A helical minibinder against a bZIP domain-containing protein

The starting design was a 76-residue minibinder with two helices, the first of which lay along a long helix of the target, a bZIP domain-containing protein from Lophotrochozoa.

Target sequence: MTTEKPMKRVSKRGRKPSRIDTKAKLERSRQSARECRARKKLRYQYVEELVASREKSIQVLRDELEIYKLYCKQLDRGEMPPEIDLLVQQHRSKSRNQPAPSAGRL

Starting binder: QDELEKRLKEQDEEAEYLKLQVKMMKEFFKFGLKFFLLSKSGGSKGKSSSSEEILRIIRRRFRDRMKQFLHQVKED

Here is the predicted structure of the unmutated complex.
Amino acid sequence: MTTEKPMKRVSKRGRKPSRIDTKAKLERSRQSARECRARKKLRYQYVEELVASREKSIQVLRDELEIYKLYCKQLDRGEMPPEIDLLVQQHRSKSRNQPAPSAGRL
Amino acid sequence: QDELEKRLKEQDEEAEYLKLQVKMMKEFFKFGLKFFLLSKSGGSKGKSSSSEEILRIIRRRFRDRMKQFLHQVKED
């Protein structure tokens, strides 16, 4: 069995990377960069969606606050908002058990 | 990116603040109404305008409590 000594003509000067290996490395680096940008884009889109969703929730809270401000305005004008009037009537019904007057009186 | 994450943190803080405000306003209305009912037994002026005065008391207490709450949060 004659082992043809693999020609280690690979002198040290032959250590320059082949152009094919350099191209493959460059393409792998470009693919990694594209994947990195894609992940950042997805995260950015997710965070944008989260910001938009929270803005909607904030707007719901602001709208609820505006309802209470409207009640204050009505109270300032001497108007009783129906929701408050209902609470007052419920409180009065509880503290007074008034029989309904069914006897009409002329 | 950092700008977007800063925006998100600001929204979290604003949302928590607004939730507290809404909760406090609900409690203020409940307390104001309760106080109105108790005060009526003690201090009615005896005219229909007493409902206007009571409504102003409820609104004043609500405003005072909300101002106090906002002042406390802003100071923190």
């Amino acid at each position: 069995m004659t082992t043809e000594k693999p020609m280690k003509r690979v002198s040290k000067r032959g250590r320059k990377p082949s152009r094919i290996d350099t191209k493959a490395k460059l393409e792998r680096s470009r693919q990694s960069a594209r994947e990195c940008r894609a992940r950042k884009k997805l995260r950015y889109q997710y965070v944008e969606e989260l910001v938009a969703s929270r803005e909607k929730s904030i707007q719901v809270l602001r709208d609820e606050l505006e309802i209470y401000k409207l009640y204050c305005k009505q109270l300032d004008r001497g108007e009783m908002p129906p929701e408050i009037d209902l609470l007052v009537q419920q409180h009065r019904s509880k503290s007074r058990n008034q029989p309904a007057p069914s006897a009409g009186r002329l | 990116q950092d700008e977007l994450e800063k925006r998100l943190k600001e929204q979290d803080e604003e949302a928590e603040y607004l939730k507290l405000q809404v909760k406090m306003m609900k409690e203020f209305f409940k307390f104001g109404l309760k106080f109105f009912l108790l005060s009526k037994s003690g201090g009615s002026k005896g005219k229909s305008s007493s409902s206007e005065e009571i409504l102003r008391i409820i609104r004043r207490r609500f405003r005072d409590r909300m101002k106090q709450f906002l002042h406390q949060v802003k100071e923190d």

Every structure and every effect on binding described here was computed rather than measured.

At one end of the interface, binder Leu4 and Leu8 covered the area around target Val47, Leu50 and Val51, while binder Arg7, Asp12 and Glu14 formed salt bridges with target Glu55, Arg54 and Arg62, respectively. In the middle, binder Leu18 met target Leu61. Farther along, binder Met25 and Phe29 shared target Tyr68, and Leu55 and Phe62 of the binder's second helix reached the region of target Cys72, Leu75 and Met80. Each candidate carried one substitution in the binder, made on the best design so far.

1. Met25 to Tyr was predicted to strengthen binding greatly. The methionine, in the first helix, had rested against target Tyr68. The tyrosine kept that neighbour and also reached target Leu65, Lys69 and Cys72, so its broad ring probably covered these turns of the target helix better than a slender chain could. Nearby, binder Leu33 gained target Met80, and binder Phe36 gained target Leu75 and Gly78. The substitution was carried forward.

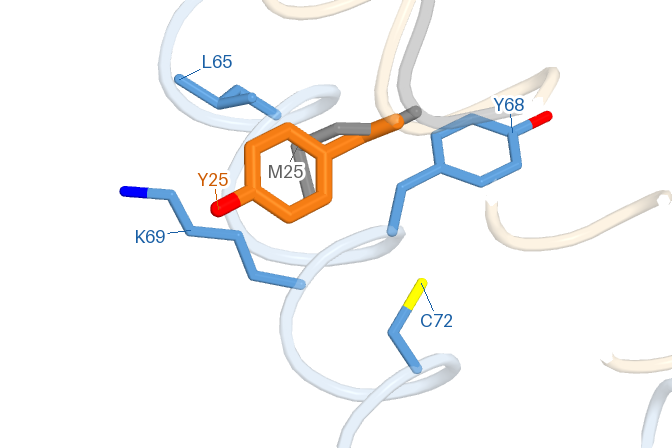
Met25 to Tyr, with the old binder laid onto the new pose, showing the old side chain in gray, the new one in orange and target Leu65, Tyr68, Lys69 and Cys72 in blue. Throughout, dashed lines are the polar contacts of just the one model drawn; only those that persist from model to model count as bonds in the text.

2. Leu8 to Ala, set against the best design so far, gave roughly a tie in predicted binding. Alanine gave up the leucine's side-chain contacts with target Leu50, Val51 and Arg54, although a backbone hydrogen bond to Arg54 survived. This packing, early in the first helix, apparently contributed little. Leu8 was retained.

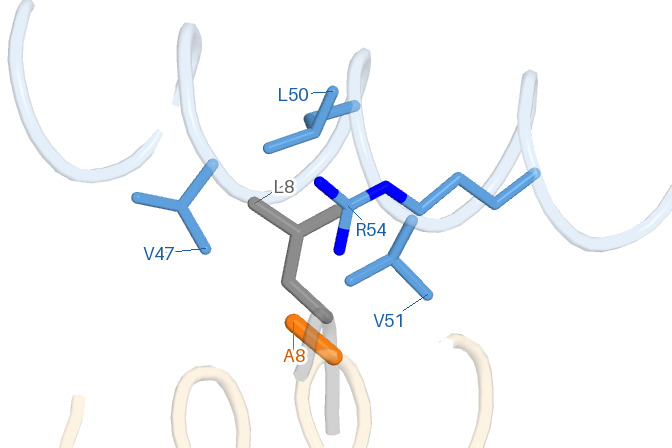
Leu8 to Ala beside target Val47, Leu50, Val51 and Arg54.

3. With Glu14 to Leu, the modelled interaction was about as favourable as before. Leucine stayed against target Ile58 but could not keep the salt bridge to target Arg62. The pose shifted, bringing binder Ile57 to target His91 and binder Phe62 to target Tyr68, while separating binder Arg63 from target Asp76. Gains and losses may have cancelled, and the candidate was set aside.

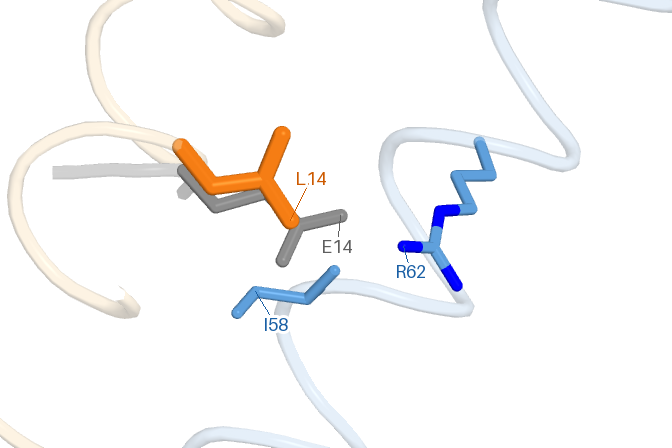
Glu14 to Leu with target Ile58 and Arg62.

4. As a result of Phe29 to Asn, predicted affinity fell sharply. The phenylalanine had sat among target Tyr68, Tyr71, Leu75 and Ile84, bridging the target's long helix and the shorter one that follows. The candidate could not be placed reliably, so there were no new contacts to read. A small polar amide was presumably a poor replacement for a ring in such hydrophobic surroundings, and Phe29 stayed.

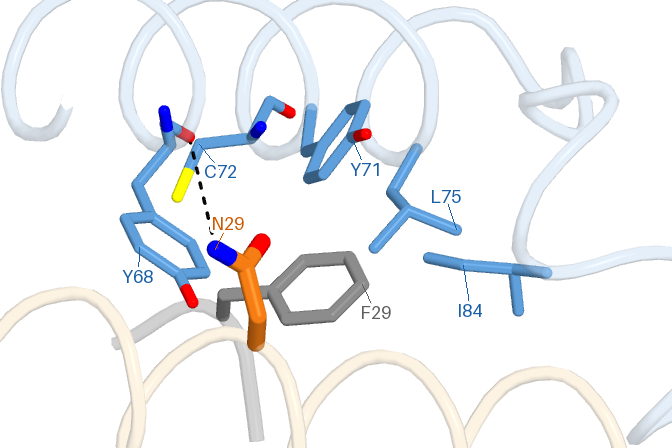
Phe29 to Asn with target Tyr68, Tyr71, Cys72, Leu75 and Ile84.

5. Leu33 to Phe came out as strongly affinity-reducing in the prediction. One turn beyond binder Phe29, the leucine had touched target Met80 and Ile84, whereas the ring lay against target Leu87 and Val88. Binder Phe36 left target Leu75 and Gly78 for Val88, and binder Tyr25 lost target Lys69. Binder Phe29 and Leu37 did gain target Cys72 and His91, respectively, but I suspect the extra bulk disturbed a better arrangement. Leucine was kept.

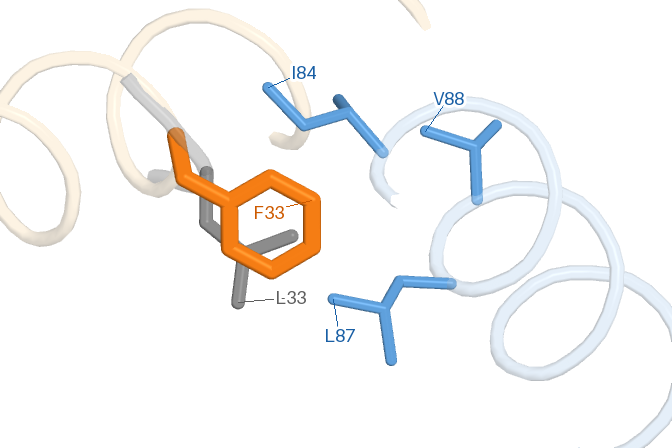
Leu33 to Phe, with the old binder laid onto the new pose, near target Ile84, Leu87 and Val88.

6. Val22 to Ala was expected to weaken binding substantially. Midway along the first helix, the valine had leaned on target Glu64 and Leu65. Alanine only grazed target Leu65 and Tyr68, and the pose moved. The branched side chain probably filled the space between the helices and helped hold them in register, so losing it was costly. Val22 remained.

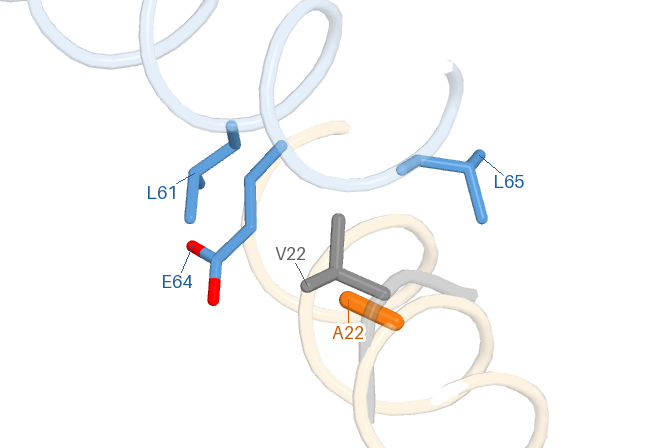
Val22 to Ala opposite target Leu61, Glu64 and Leu65.

7. Between Glu5 to Arg and the best design so far, computed binding showed no clear advantage either way. The glutamate had paired with target Arg43 in the starting design, but by now it had no lasting partner, and arginine found none either. That probably explains why reversing the charge mattered so little. The substitution was not kept.

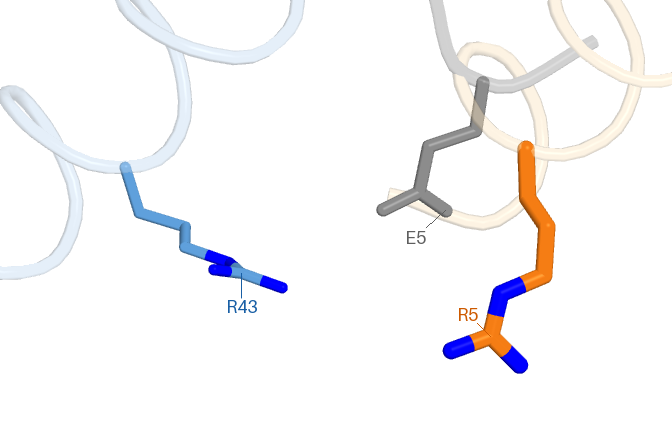
Glu5 to Arg with target Arg43.

8. Under Phe28 to Val, the predicted interaction was essentially unaffected. The phenylalanine had only brushed target Cys72, and the smaller valine made fuller contact with it. This position seemed to lie at the rim of the interface, where a ring offered no special benefit. Phe28 stayed in place.

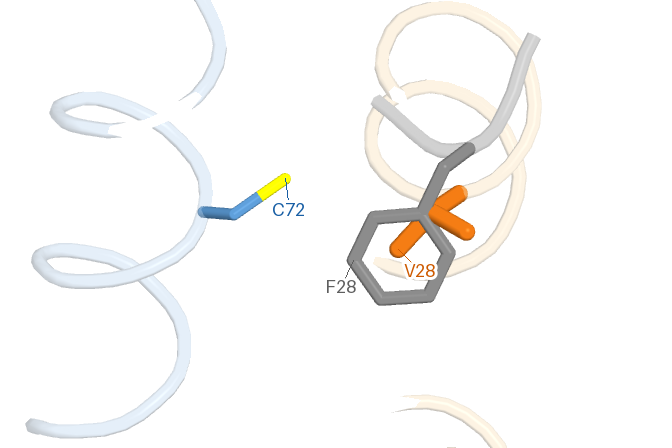
Phe28 to Val beside target Cys72.

9. After Gln11 to Glu, computed affinity held about level. The glutamine had lain against target Val51, Arg54 and Ile58, hydrogen bonding to the Val51 backbone and to target Glu55. Glutamate lost those bonds, kept Ile58 and brought its negative charge up against Glu55, while binder Asp12 gained packing against target Arg54. The contacts do not readily explain why the like charges cost so little. Gln11 was retained.

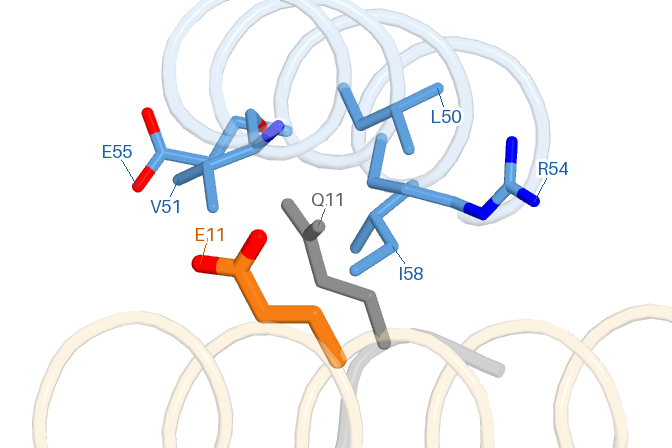
Gln11 to Glu among target Leu50, Val51, Arg54, Glu55 and Ile58.

10. Lys19 to Glu read as affinity-neutral in the model. Both side chains rested on target Leu61, probably through their hydrocarbon stems, which would make the charge at the tip secondary. The distant salt bridge from binder Arg63 to target Asp76 disappeared without an evident penalty. The candidate went no further.

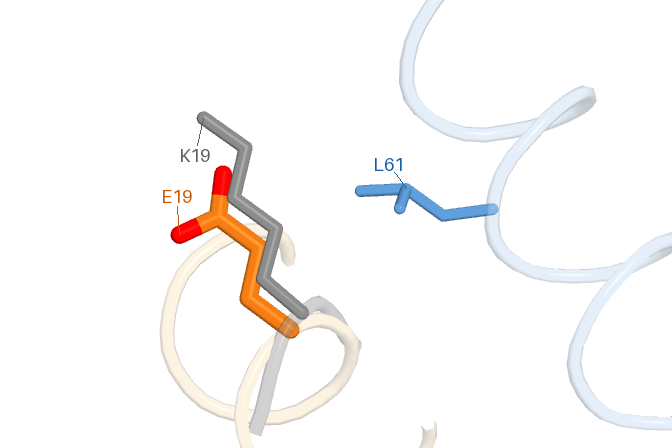
Lys19 to Glu next to target Leu61.

11. Gln11 to Ala was predicted to leave binding much as it was. Alanine lacked the glutamine's hydrogen bonds to target Val51 and Glu55 and only skimmed target Arg54 and Ile58. Binder Leu8 also lost its packing against Arg54. Together with the glutamate result, this suggested that binder Gln11 contributed less than its tidy hydrogen bonding implied, though it stayed in the design.

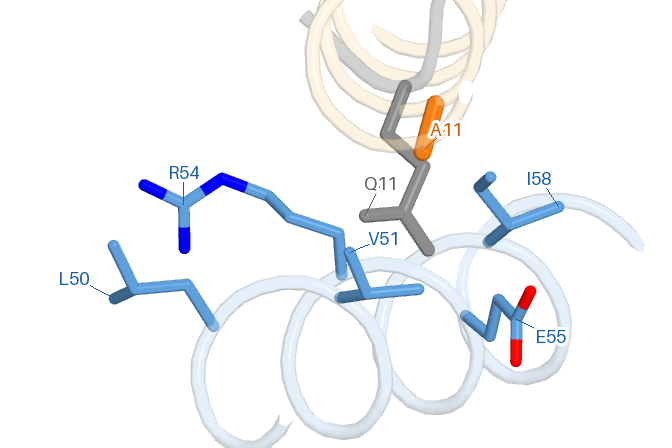
Gln11 to Ala among target Leu50, Val51, Arg54, Glu55 and Ile58.

12. When Leu33 to Gln was compared with the best design so far, the predicted advantage lay heavily with the existing design. Glutamine touched target Val88 in place of Met80 and Ile84. It is not far from leucine in size, so the likely trouble was putting a polar amide against a greasy patch. The substitution was dropped.

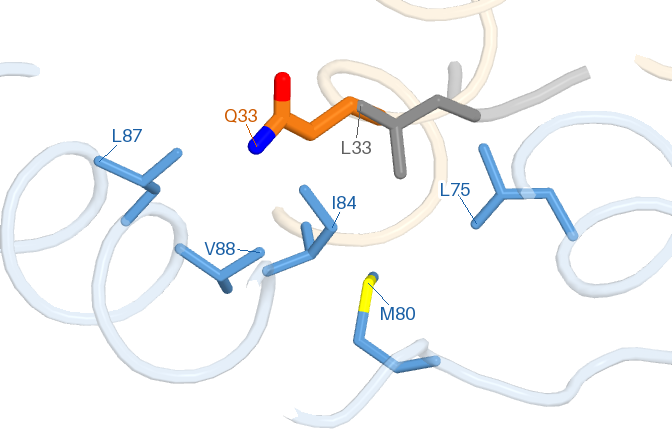
Leu33 to Gln with target Leu75, Met80, Ile84, Leu87 and Val88.

13. With Tyr25 to Val, the modelled interaction was strongly disfavoured. The tyrosine had spanned target Leu65, Tyr68, Lys69 and Cys72, and no trustworthy pose emerged with valine. Since methionine and valine are both hydrophobic and both fared far worse, I infer that this site rewarded the reach and flat surface of the ring. Tyr25 was kept.

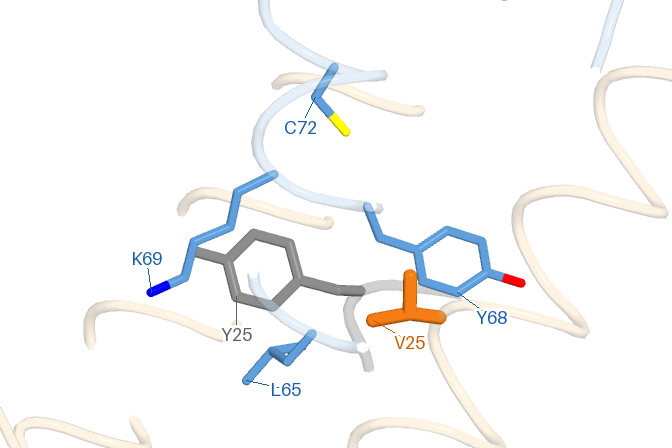
Tyr25 to Val with target Leu65, Tyr68, Lys69 and Cys72.

14. As a result of Leu33 to Glu, expected affinity dropped steeply. The leucine had been seated against target Met80 and Ile84, but the new complex was too uncertain to assign contacts. Burying a carboxylate there would mean stripping away its water with little in return, an inference consistent with the glutamine result. Leucine again remained.

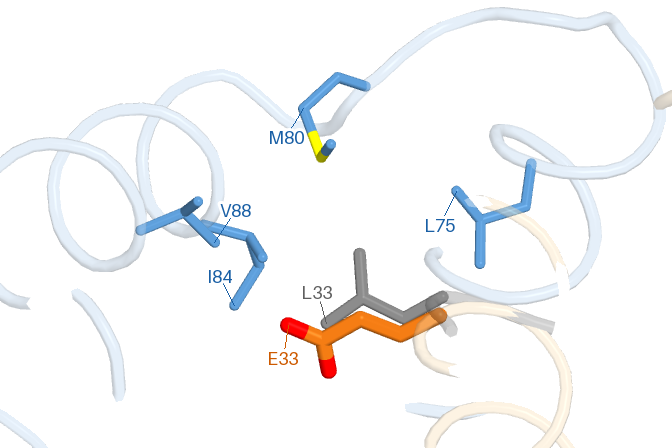
Leu33 to Glu, with the candidate laid onto the earlier design's pose, near target Leu75, Met80, Ile84 and Val88.

15. Lys30 to Leu registered as affinity-enhancing in the prediction. Neither residue made a persistent contact with the target, but their neighbours in the first helix rearranged. Binder Val22 traded target Glu64 for Tyr68, binder Phe29 traded target Tyr68 for Pro81, and binder Lys26 lost its salt bridge to target Glu64. In the second helix, binder Glu53 gained target His91. Leucine may have altered how the binder's helices settled, though the contacts do not establish a cause. It was carried forward alongside Tyr25.

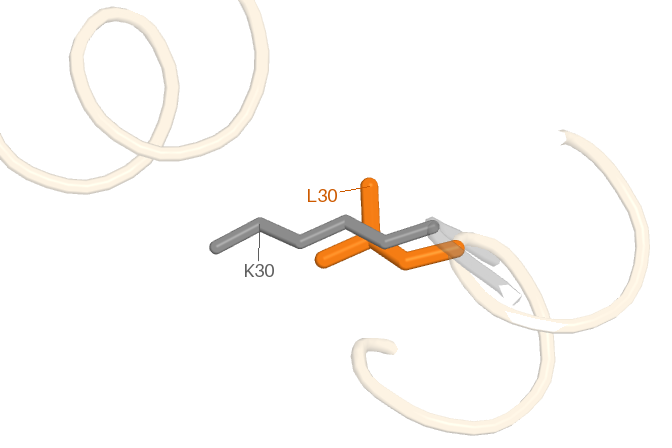
Lys30 to Leu, with no target residue close enough to be drawn.

16. Leu33 to Ile was predicted to weaken binding. In the updated design, leucine contacted target Leu75 and Ile84; isoleucine kept Leu75 but exchanged Ile84 for Met80. Binder Phe29 moved back from target Pro81 to Tyr68, binder Arg65 lost a hydrogen bond to target Tyr71, and binder Leu70 left target Val60. With size and hydrophobicity nearly unchanged, branching closer to the backbone was the probable difficulty. Leu33 was retained.

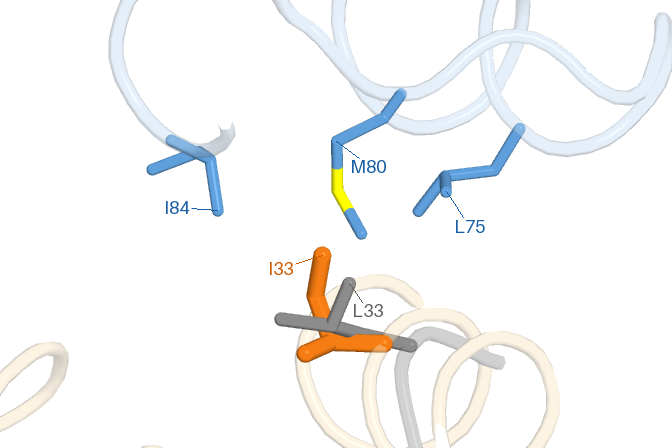
Leu33 to Ile beside target Leu75, Met80 and Ile84.

17. Gln21 to Gly finished about even with the best design so far in computed binding. Glycine kept only a trace of the glutamine's contact with target Leu65. Binder Val22 regained target Glu64, while binder Arg65 lost its polar links to target Tyr71 and Glu83. The glutamine side chain therefore looked dispensable, although glycine generally destabilizes a helix. The candidate was not adopted.

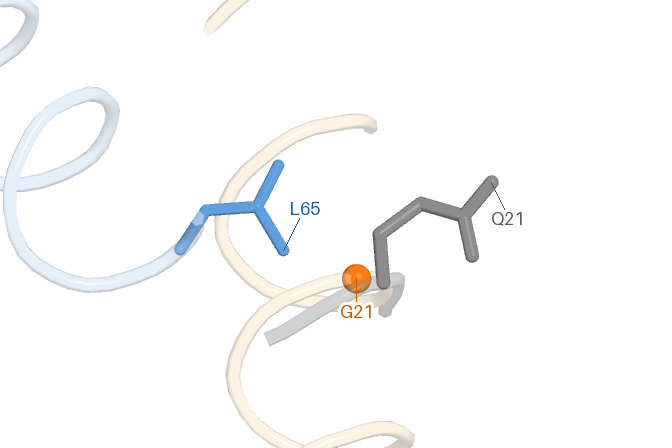
Gln21 to Gly opposite target Leu65.

18. Under Lys40 to Gln, the predicted interaction scarcely changed. At the far end of the first helix, the lysine had no stable partner, and glutamine made only glancing contact with target Met80 and Arg92. Removing a positive charge near an arginine might have helped, but these residues were probably too loosely associated for it to matter. Lys40 stayed.

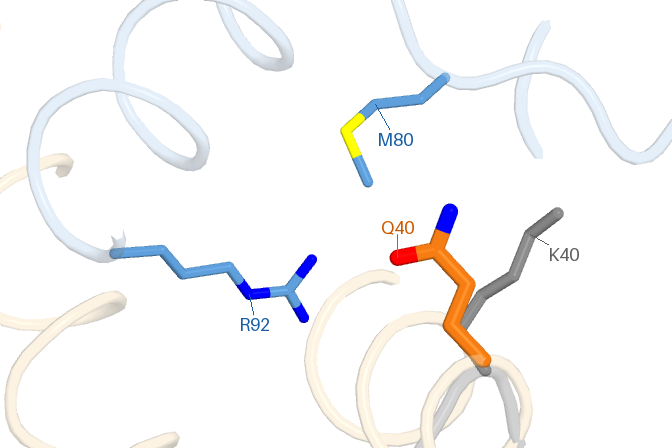
Lys40 to Gln near target Met80 and Arg92.

19. Following Asp76 to Glu, modelled affinity held roughly steady. The aspartate, in the loop at the binder's C terminus, had lightly touched target Lys56, and the longer glutamate made no consistent contact. Keeping the same charge on a probably mobile end gave little reason for a difference, and the substitution was left out.

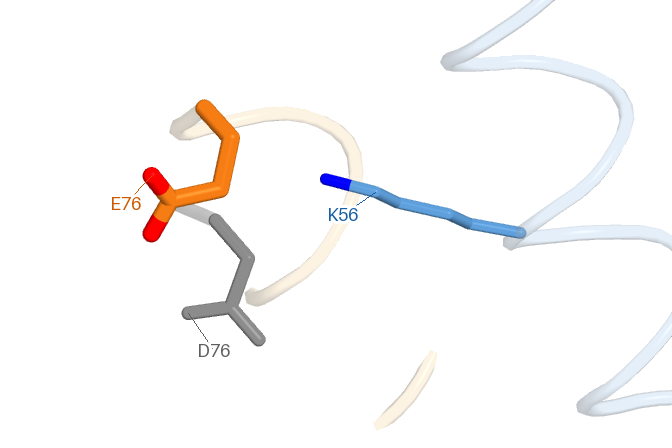
Binder Asp76 to Glu with target Lys56.

The best design overall combined Met25 to Tyr with Lys30 to Leu, and its predicted binding was far better than that of the start.

Final binder: QDELEKRLKEQDEEAEYLKLQVKMYKEFFLFGLKFFLLSKSGGSKGKSSSSEEILRIIRRRFRDRMKQFLHQVKED

In its confidently modelled interface, the first helix ran from target Tyr44 to Val88. The second returned alongside it, placing binder Ile54 against target Val88 and His91, binder Phe62 among target Tyr68, Tyr71 and Ile84, and binder Met66, Phe69 and Leu70 around target Val60.

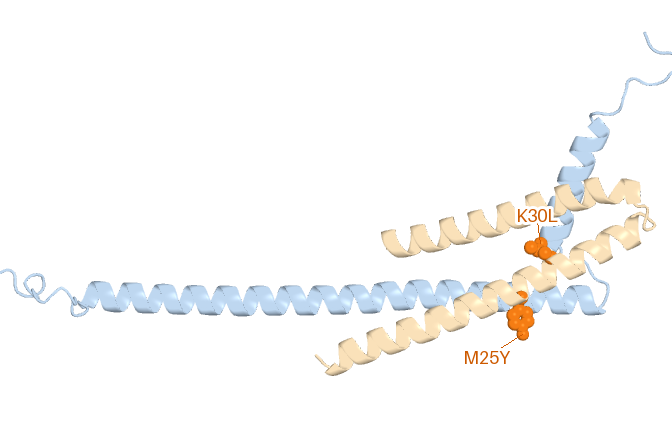
The whole final complex, with the target in pale blue, the binder in pale orange and the substituted side chains, Tyr25 and Leu30, as orange spheres.

The predictions favour a well-fitted hydrophobic stripe at binder positions 22, 25, 29 and 33, facing the target from Leu65 to Ile84. They prefer the bulk of valine over alanine at 22, a tyrosine at 25 reaching target Leu65 and Lys69, and a phenylalanine at 29 among target Tyr71, Leu75 and Ile84. At 33 they favour leucine specifically, over aromatic, polar, charged and differently branched alternatives. Leucine is also preferred to lysine at binder position 30, apparently for an indirect reason.

The individual substitutions at binder positions 5, 8, 11, 14, 19, 21, 28, 40 and 76 made little predicted difference, even when hydrogen bonds or a salt bridge were lost, and the second helix was not tested by substitution. What the predictions argue against is disturbing the stripe: shortening its side chains, replacing them with amides or a charge, or assuming that any hydrophobic residue will do where the target appears to select for shape.